# Designing a minibinder against MtrA

The target was MtrA, a DNA-binding response regulator from Micrococcaceae. Its site posed a problem of mixed chemistry: leucine, valine and proline side chains offered a nonpolar surface, while an aspartate and several arginines placed opposite charges around it. A binder had to cover the one while accommodating the others.

Target sequence: MEQRVCLVVEDNADIRGLITVVLTRAGFDVRAVSTGAEGIAAAADPAVSLITLDLGLPDMDGHVVARAIRALSTAPLLFLSARSDSDDVLAGMASGAAAYLTKPFRPRELQELAEELCAVNVSQATHISS

Starting binder, 74 residues: MREREEREREERERERNAMLADFIRRILARALSNGYSIEWVKDVFEYFLDLDLPESVKARIRRLFREFIRLYEQ

Predicted starting complex, target first:
């Protein structure tokens, strides 16, 4: 069974819920956690094919989390961060992010990036869903 | 037995839809308190209305959005 699991690491319940709605619509089975430590532990699951990582975690530096996740998983990392200077974007890309979104992010932009990063076969509706 | 499974499925869907409306309310409130742009709020609103949701849920979302737009602009 081909499983497309997205691991969502986000401490804010409202933002976590928004990401979950968006990625569920994109076809992912979403596993959401609220701390960096939980994110690292969950990243070891080989079913995880995309990781969204909020850099503003309460327990850990998000870049430290990203490096630890990179040691456990080859899934693309999509960073979420509060709006900040280009220096923060460069640091995120240096930590191995495949993409970087500033908060507040647009839901459709997140959806499109997730689909692109995972090479999900996002087709025009060629199949009737029920 | 199968009727029990259908009722449980329907109840989970009802709970999910109620939770969706509540968290949309919280997200809009967060946008107001954090000074997010009105365009962002409109993008979120339009995104959720484009989902396959019951009309009763969409009606609630529209009311919440209208209320927040009034507060946000005035």
């Amino acid at each position: 069974m081909e499983q497309r699991v997205c691991l969502v690491v986000e401490d804010n319940a409202d933002i976590r819920g928004l990401i979950t709605v968006v990625l569920t619509r994109a076809g992912f089975d979403v596993r959401a956690v609220s701390t960096g430590a939980e994110g690292i532990a969950a990243a070891a699951d080989p079913a995880v094919s995309l990781i969204t990582l909020d850099l503003g975690l309460p327990d850990m530096d998000g870049h430290v989390v990203a490096r630890a996740i990179r040691a456990l998983s080859t899934a693309p990392l999509l960073f979420l961060s509060a709006r900040s200077d280009s220096d923060d974007v460069l640091a995120g890309m240096a930590s191995g992010a495949a993409a970087y979104l500033t908060k507040p992010f647009r839901p459709r932009e997140l959806q499109e990036l997730a689909e692109e990063l995972c090479a999900v076969n996002v087709s025009q509706a060629t199949h009737i869903s029920s | 037995m199968r009727e029990r499974e259908e009722r449980e499925r329907e109840e989970r869907e009802r709970e999910r839809n109620a939770m969706l409306a509540d968290f949309i309310r919280r997200i809009l409130a967060r946008a107001l308190s954090n000074g997010y742009s009105i365009e962002w709020v409109k993008d979120v609103f339009e995104y959720f209305l484009d989902l396959d949701l019951p009309e009763s849920v969409k009606a609630r979302i529209r009311r919440l959005f209208r209320e927040f737009i009034r507060l946000y602009e005035q």

All structures and binding effects described here were computed, and none was measured. Each round mutated the reference, meaning the best design up to that point. Mutations always refer to the binder.

## Round 1: R30L

The R30L variant was predicted to gain affinity. R30, on the binder's first helix, had formed a salt bridge with target D14, whereas leucine rested against target I15. Binder R26 already paired with D14, so a nonpolar contact was plausibly worth more than another charge. Elsewhere, binder W40 reached target L18, and binder D50 lost its bridge to target R108. R30L was carried forward.

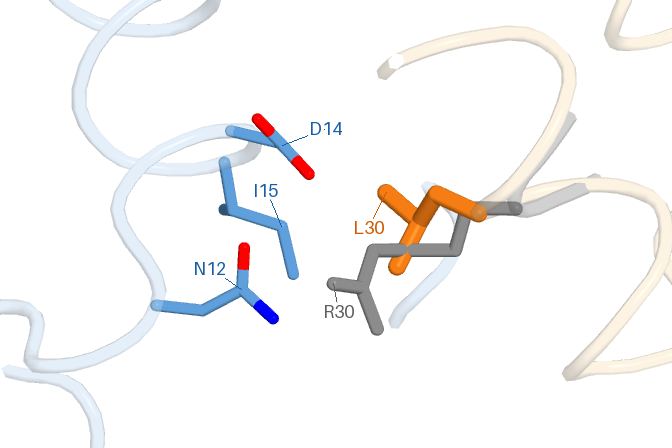
R30L beside target N12, D14 and I15, with the old side chain gray, the new one orange and target residues blue. Only one of the repeated predictions is pictured each time, with dashes for its possible hydrogen bonds; the text follows the consensus of the predictions, so the two can differ.

## Round 2: F23H, Y47L and D50I

Together, F23H, Y47L and D50I probably left the binder holding the target far less tightly. On the first helix, F23 had covered target D14, G17 and L18. On the second, Y47 had lain against target V22, P107, R108 and Q111, and D50 had made a backbone hydrogen bond with target R25. The variant could not be placed reliably, so no single mutation could be blamed. The reference stood.

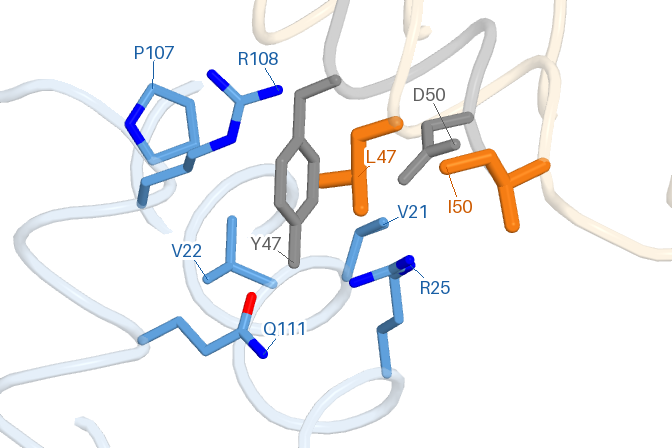
Y47L and D50I near target V21, V22, R25, P107, R108 and Q111.

## Round 3: I27L

With I27L in the binder, predicted affinity rose. Isoleucine at this first-helix position had touched only target D14, while leucine also reached target L18. Branching farther from the backbone probably suited that reach, and leucine generally favors helices. Binder D50 regained its bridge to target R108, and binder W40 left L18. This became the reference.

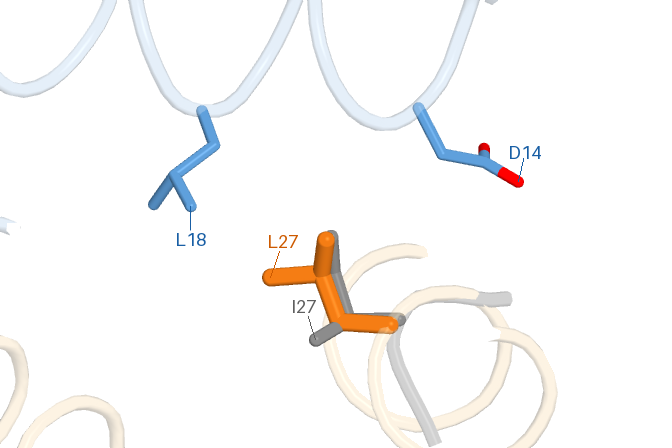
I27L with target D14 and L18.

## Round 4: Y36M

The Y36M variant was expected to lose much of its affinity and was discarded. Y36, in the loop between the first two helices, had leaned on target P104. With methionine, no dependable binding arrangement emerged. Aromatic rings stack well against proline, and a flexible chain may have been a poor substitute.

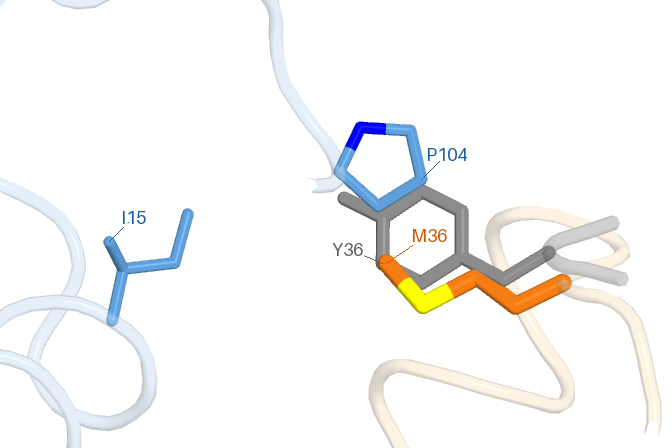
Y36M near target I15 and P104.

## Round 5: Y47F

Y47F probably left binding about as tight as before. Removing the hydroxyl cost the hydrogen bond to target Q111, and the ring traded target R108 and Q111 for V21 and R25 while staying on V22 and P107. The hydrogen bond therefore seemed dispensable. The reference kept tyrosine.

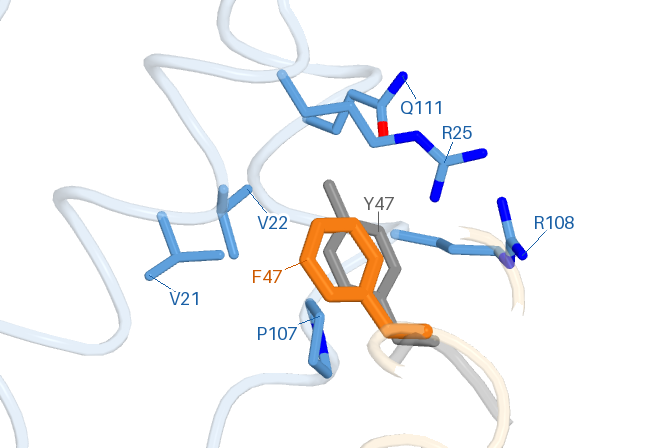
Y47F among target V21, V22, R25, P107, R108 and Q111.

## Round 6: F48M

When F48M went into the binder, computed affinity fell. F48, on the second helix, had spanned target L18 and V21, but methionine reached only V21. Binder F23 also picked up V21, which apparently did not replace the broad ring's coverage. Phenylalanine stayed.

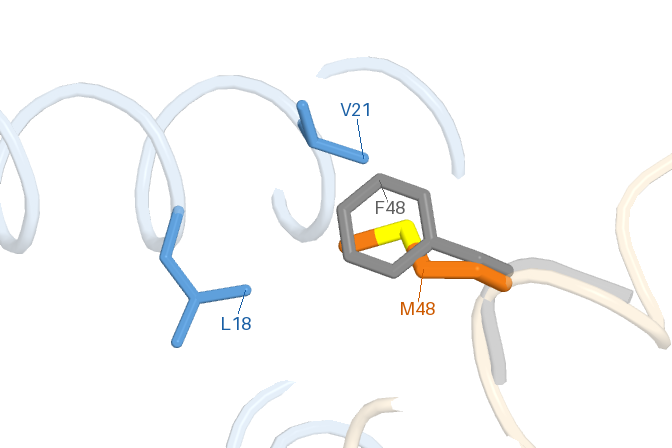
F48M with target L18 and V21.

## Round 7: Y47L

The Y47L variant was predicted to lose affinity and was set aside. Leucine touched target V21 and V22 but gave up P107, R108 and Q111. Binder W40 shifted from target P104 to L18 and binder D43 reached P107, while binder F48 lost L18 and binder D50 lost its R108 bridge. Since phenylalanine had been tolerated, the position seemed to need a ring long enough to reach P107.

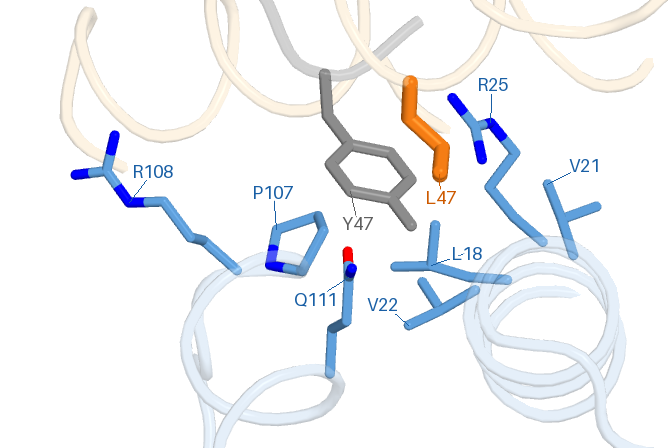
Y47L among target L18, V21, V22, R25, P107, R108 and Q111.

## Round 8: D50N

D50N probably loosened binding. Late in the second helix, D50 had formed salt bridges with target R25 and R108, along with its backbone hydrogen bond to R25. Asparagine, similar in size but neutral, only grazed R25, suggesting that the negative charge mattered. Aspartate was retained.

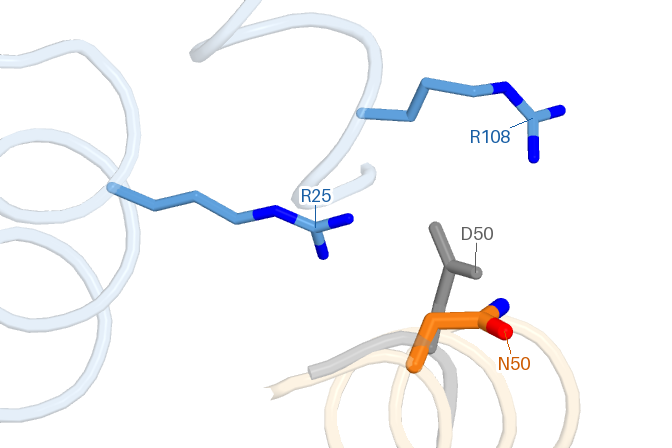
D50N beside target R25 and R108.

## Round 9: W40F

With W40F, predicted affinity fell sharply. W40, on the second helix, had rested on target P104 and hydrogen-bonded to the backbone of target F105. Phenylalanine is smaller and lacks the indole NH, and the variant had no trustworthy placement. Either difference could have been responsible. Tryptophan stayed.

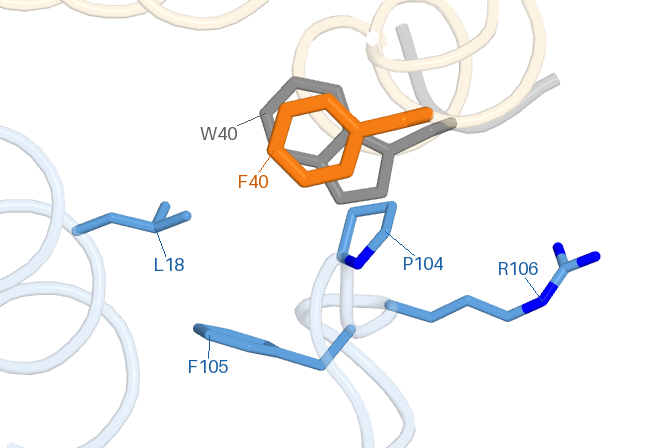
W40F near target L18, P104, F105 and R106.

## Round 10: D50K

The D50K variant was expected to lose affinity and was rejected. Lysine gave up aspartate's bridges to target R25 and R108 and put a positive charge near R108. Taken with D50N, this pointed to a preference for an acid facing these arginines.

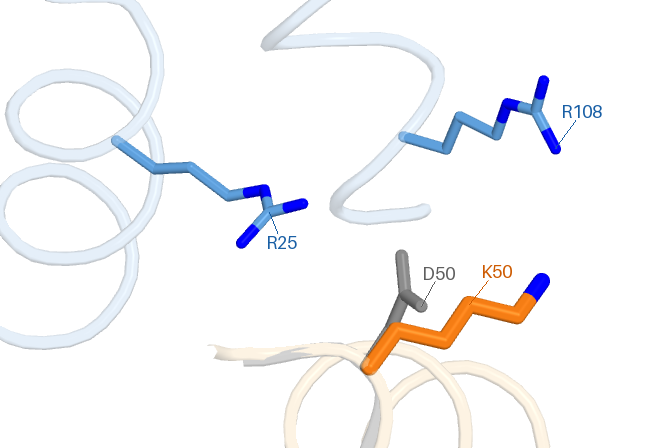
D50K beside target R25 and R108.

## Round 11: F23L

F23L probably tightened binding, and it was adopted. Leucine kept the contacts with target D14 and G17 but lost L18. The contacts alone did not explain the gain, although a smaller side chain may have sat more comfortably against the helix surface exposed at G17.

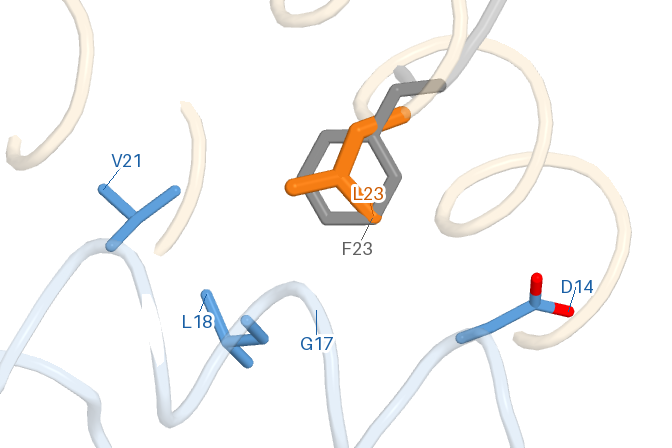
F23L with target D14, G17, L18 and V21.

## Round 12: A18E, Y47F and F68T

When A18E, Y47F and F68T went in together, computed affinity rose. Binder positions 18 and 68, on the first and third helices, had no consistent target contact before or after. F47 again lay on target V21, V22, R25 and P107 without the Q111 hydrogen bond, and binder D50 lost its backbone hydrogen bond to R25. Y47F alone had been neutral in an earlier background, so the source of the gain was unclear. All three were carried forward.

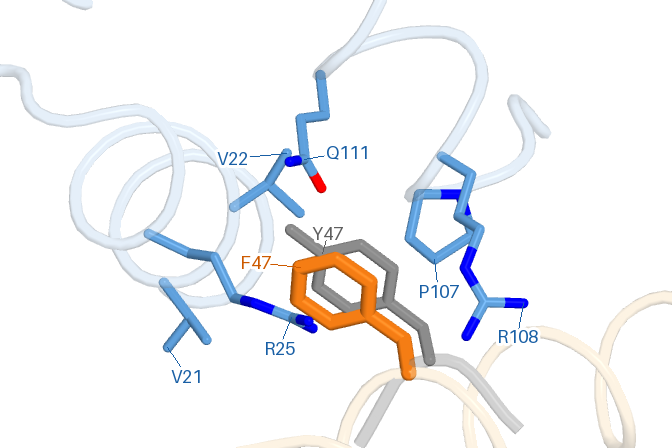
Y47F with target V21, V22, R25, P107, R108 and Q111.

## Round 13: L20Q, L23F and L51F

The variant with L20Q, L23F and L51F was predicted to lose a great deal of affinity. On the first helix, Q20 lost leucine's slight contact with target V21, while F23 added target L18 and V21. In the loop after the second helix, F51 touched V21 as well as target R25. Binder W40 regained L18, and binder D50 its backbone hydrogen bond. The added contacts did not explain the loss, though crowding around V21 was possible. None of the mutations was kept.

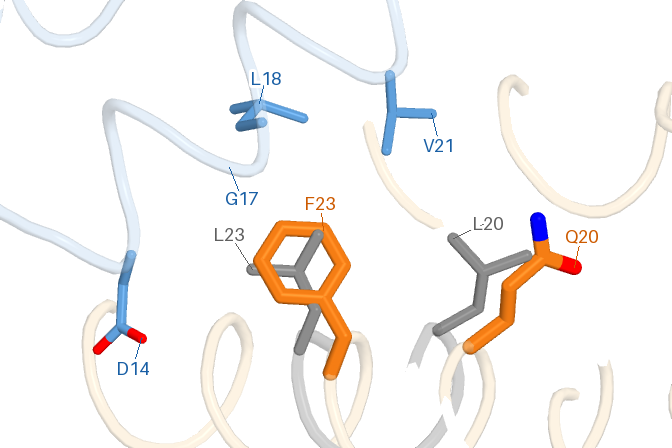
L23F and L20Q near target D14, G17, L18 and V21.

## Round 14: E3G, E15I and F65Y

Jointly, E3G, E15I and F65Y probably tightened binding, and all entered the reference. They lay in the binder's N-terminal loop, first helix and third helix, respectively, and none touched the target consistently before or after. An effect on the binder's fold or overall charge was conceivable, but contacts offered no explanation.

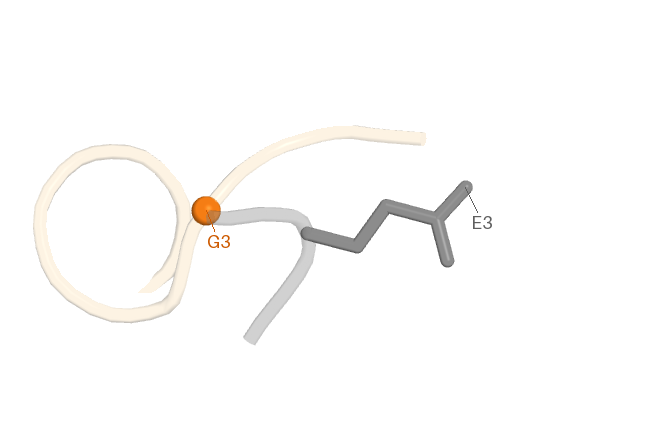
E3G, with no target residue close enough to be drawn.

## Round 15: R26W

With R26W, predicted affinity dropped steeply. R26, on the first helix, had both packed against target D14 and formed a salt bridge with it. Tryptophan preserved only the packing, and binder L51 lost touch with target V21. Covering the carboxylate without a countercharge was probably costly. Arginine stayed.

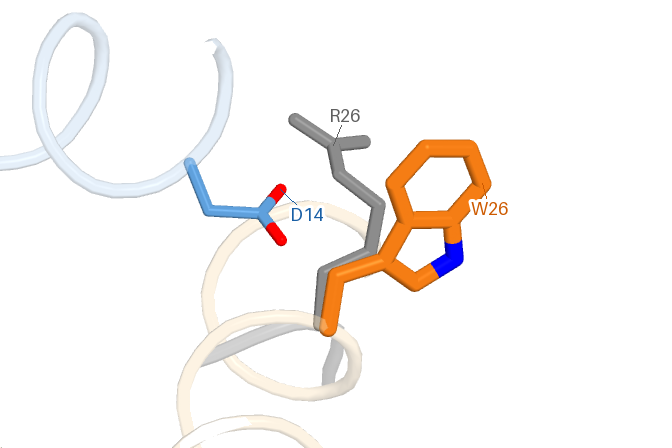
R26W beside target D14.

## Round 16: I38A

The I38A variant was expected to keep roughly the reference's affinity. Neither side chain at this second-helix position engaged the target steadily. Binder D50 recovered its bridge to target R108 without evident benefit, and the mutation was not kept.

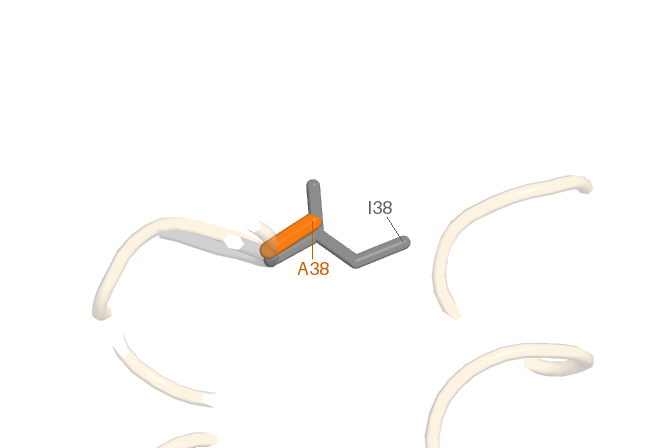
I38A, with no target residue near enough to show.

## Round 17: R26Y

R26Y probably left binding much weaker, and it was discarded. Like tryptophan, tyrosine touched target D14 but could not form the salt bridge. Gains elsewhere, from binder F47 and D50 to target R108 and from binder F48 to target V21, did not compensate. Both replacements suggested that D14 needed a positive partner.

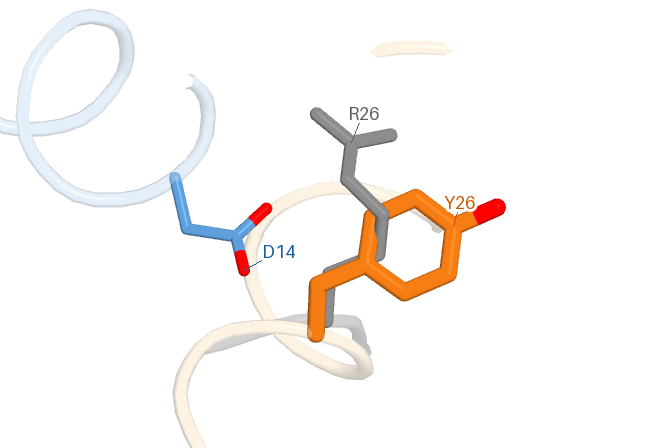
R26Y beside target D14.

## Round 18: E13L

When E13L went into the binder, computed affinity held about level. This first-helix position had no lasting target contact as either glutamate or leucine, consistent with its indifference to the swap. The reference was unchanged.

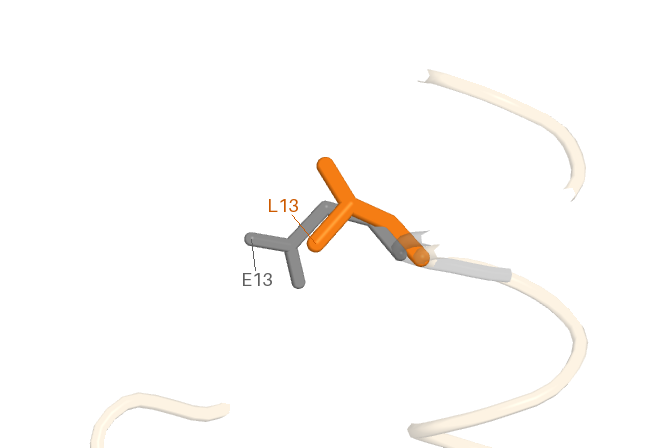
E13L, with no target residue within drawing range.

## The final design

The best design came from round 14 and carried E3G, E15I, A18E, F23L, I27L, R30L, Y47F, F65Y and F68T. It was predicted to bind far better than the starting binder, with a confidently modelled interface.

Final sequence: MRGREEREREERERIRNEMLADLIRRLLALALSNGYSIEWVKDVFEFFLDLDLPESVKARIRRLYRETIRLYEQ

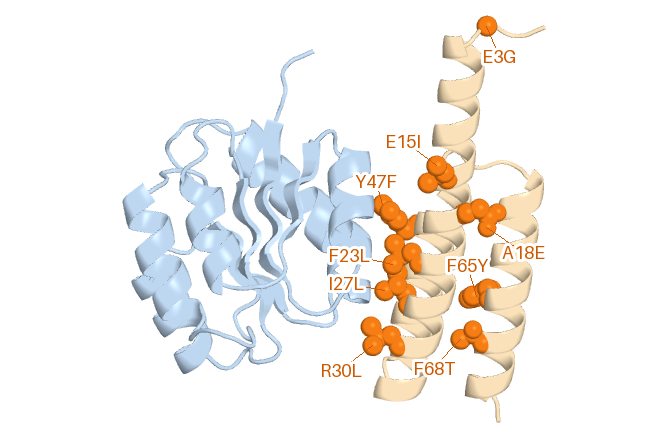
The final complex, with the target pale blue, the binder pale orange and side chains that differ from the start as orange spheres.

## What the target wants from a binder

On the binder's first helix, the predictions favored arginine at 26, paired with target D14, and leucines around it: L23 over target G17, L27 reaching target L18, and L30 on target I15.

Along the target's P104 to P107 stretch, they favored aromatic side chains: binder Y36 and W40 on P104, with W40 bonding to the F105 backbone, and phenylalanine or tyrosine at 47 spanning V22 and P107. Binder D50 supplied the preferred negative charge beside target R25. Phenylalanine was preferred to methionine at 48, although it made no steady contact in the final model. Binder D43 against target R106, V44 on P107, and L20 and L51 near V21 completed the interface but were never tested individually.

The predictions argued against an aromatic at 26, removing or reversing the charge at 50, and trading the rings at 36, 40, 47 or 48 for smaller or more flexible side chains. Extra contacts alone were no assurance of better predicted binding.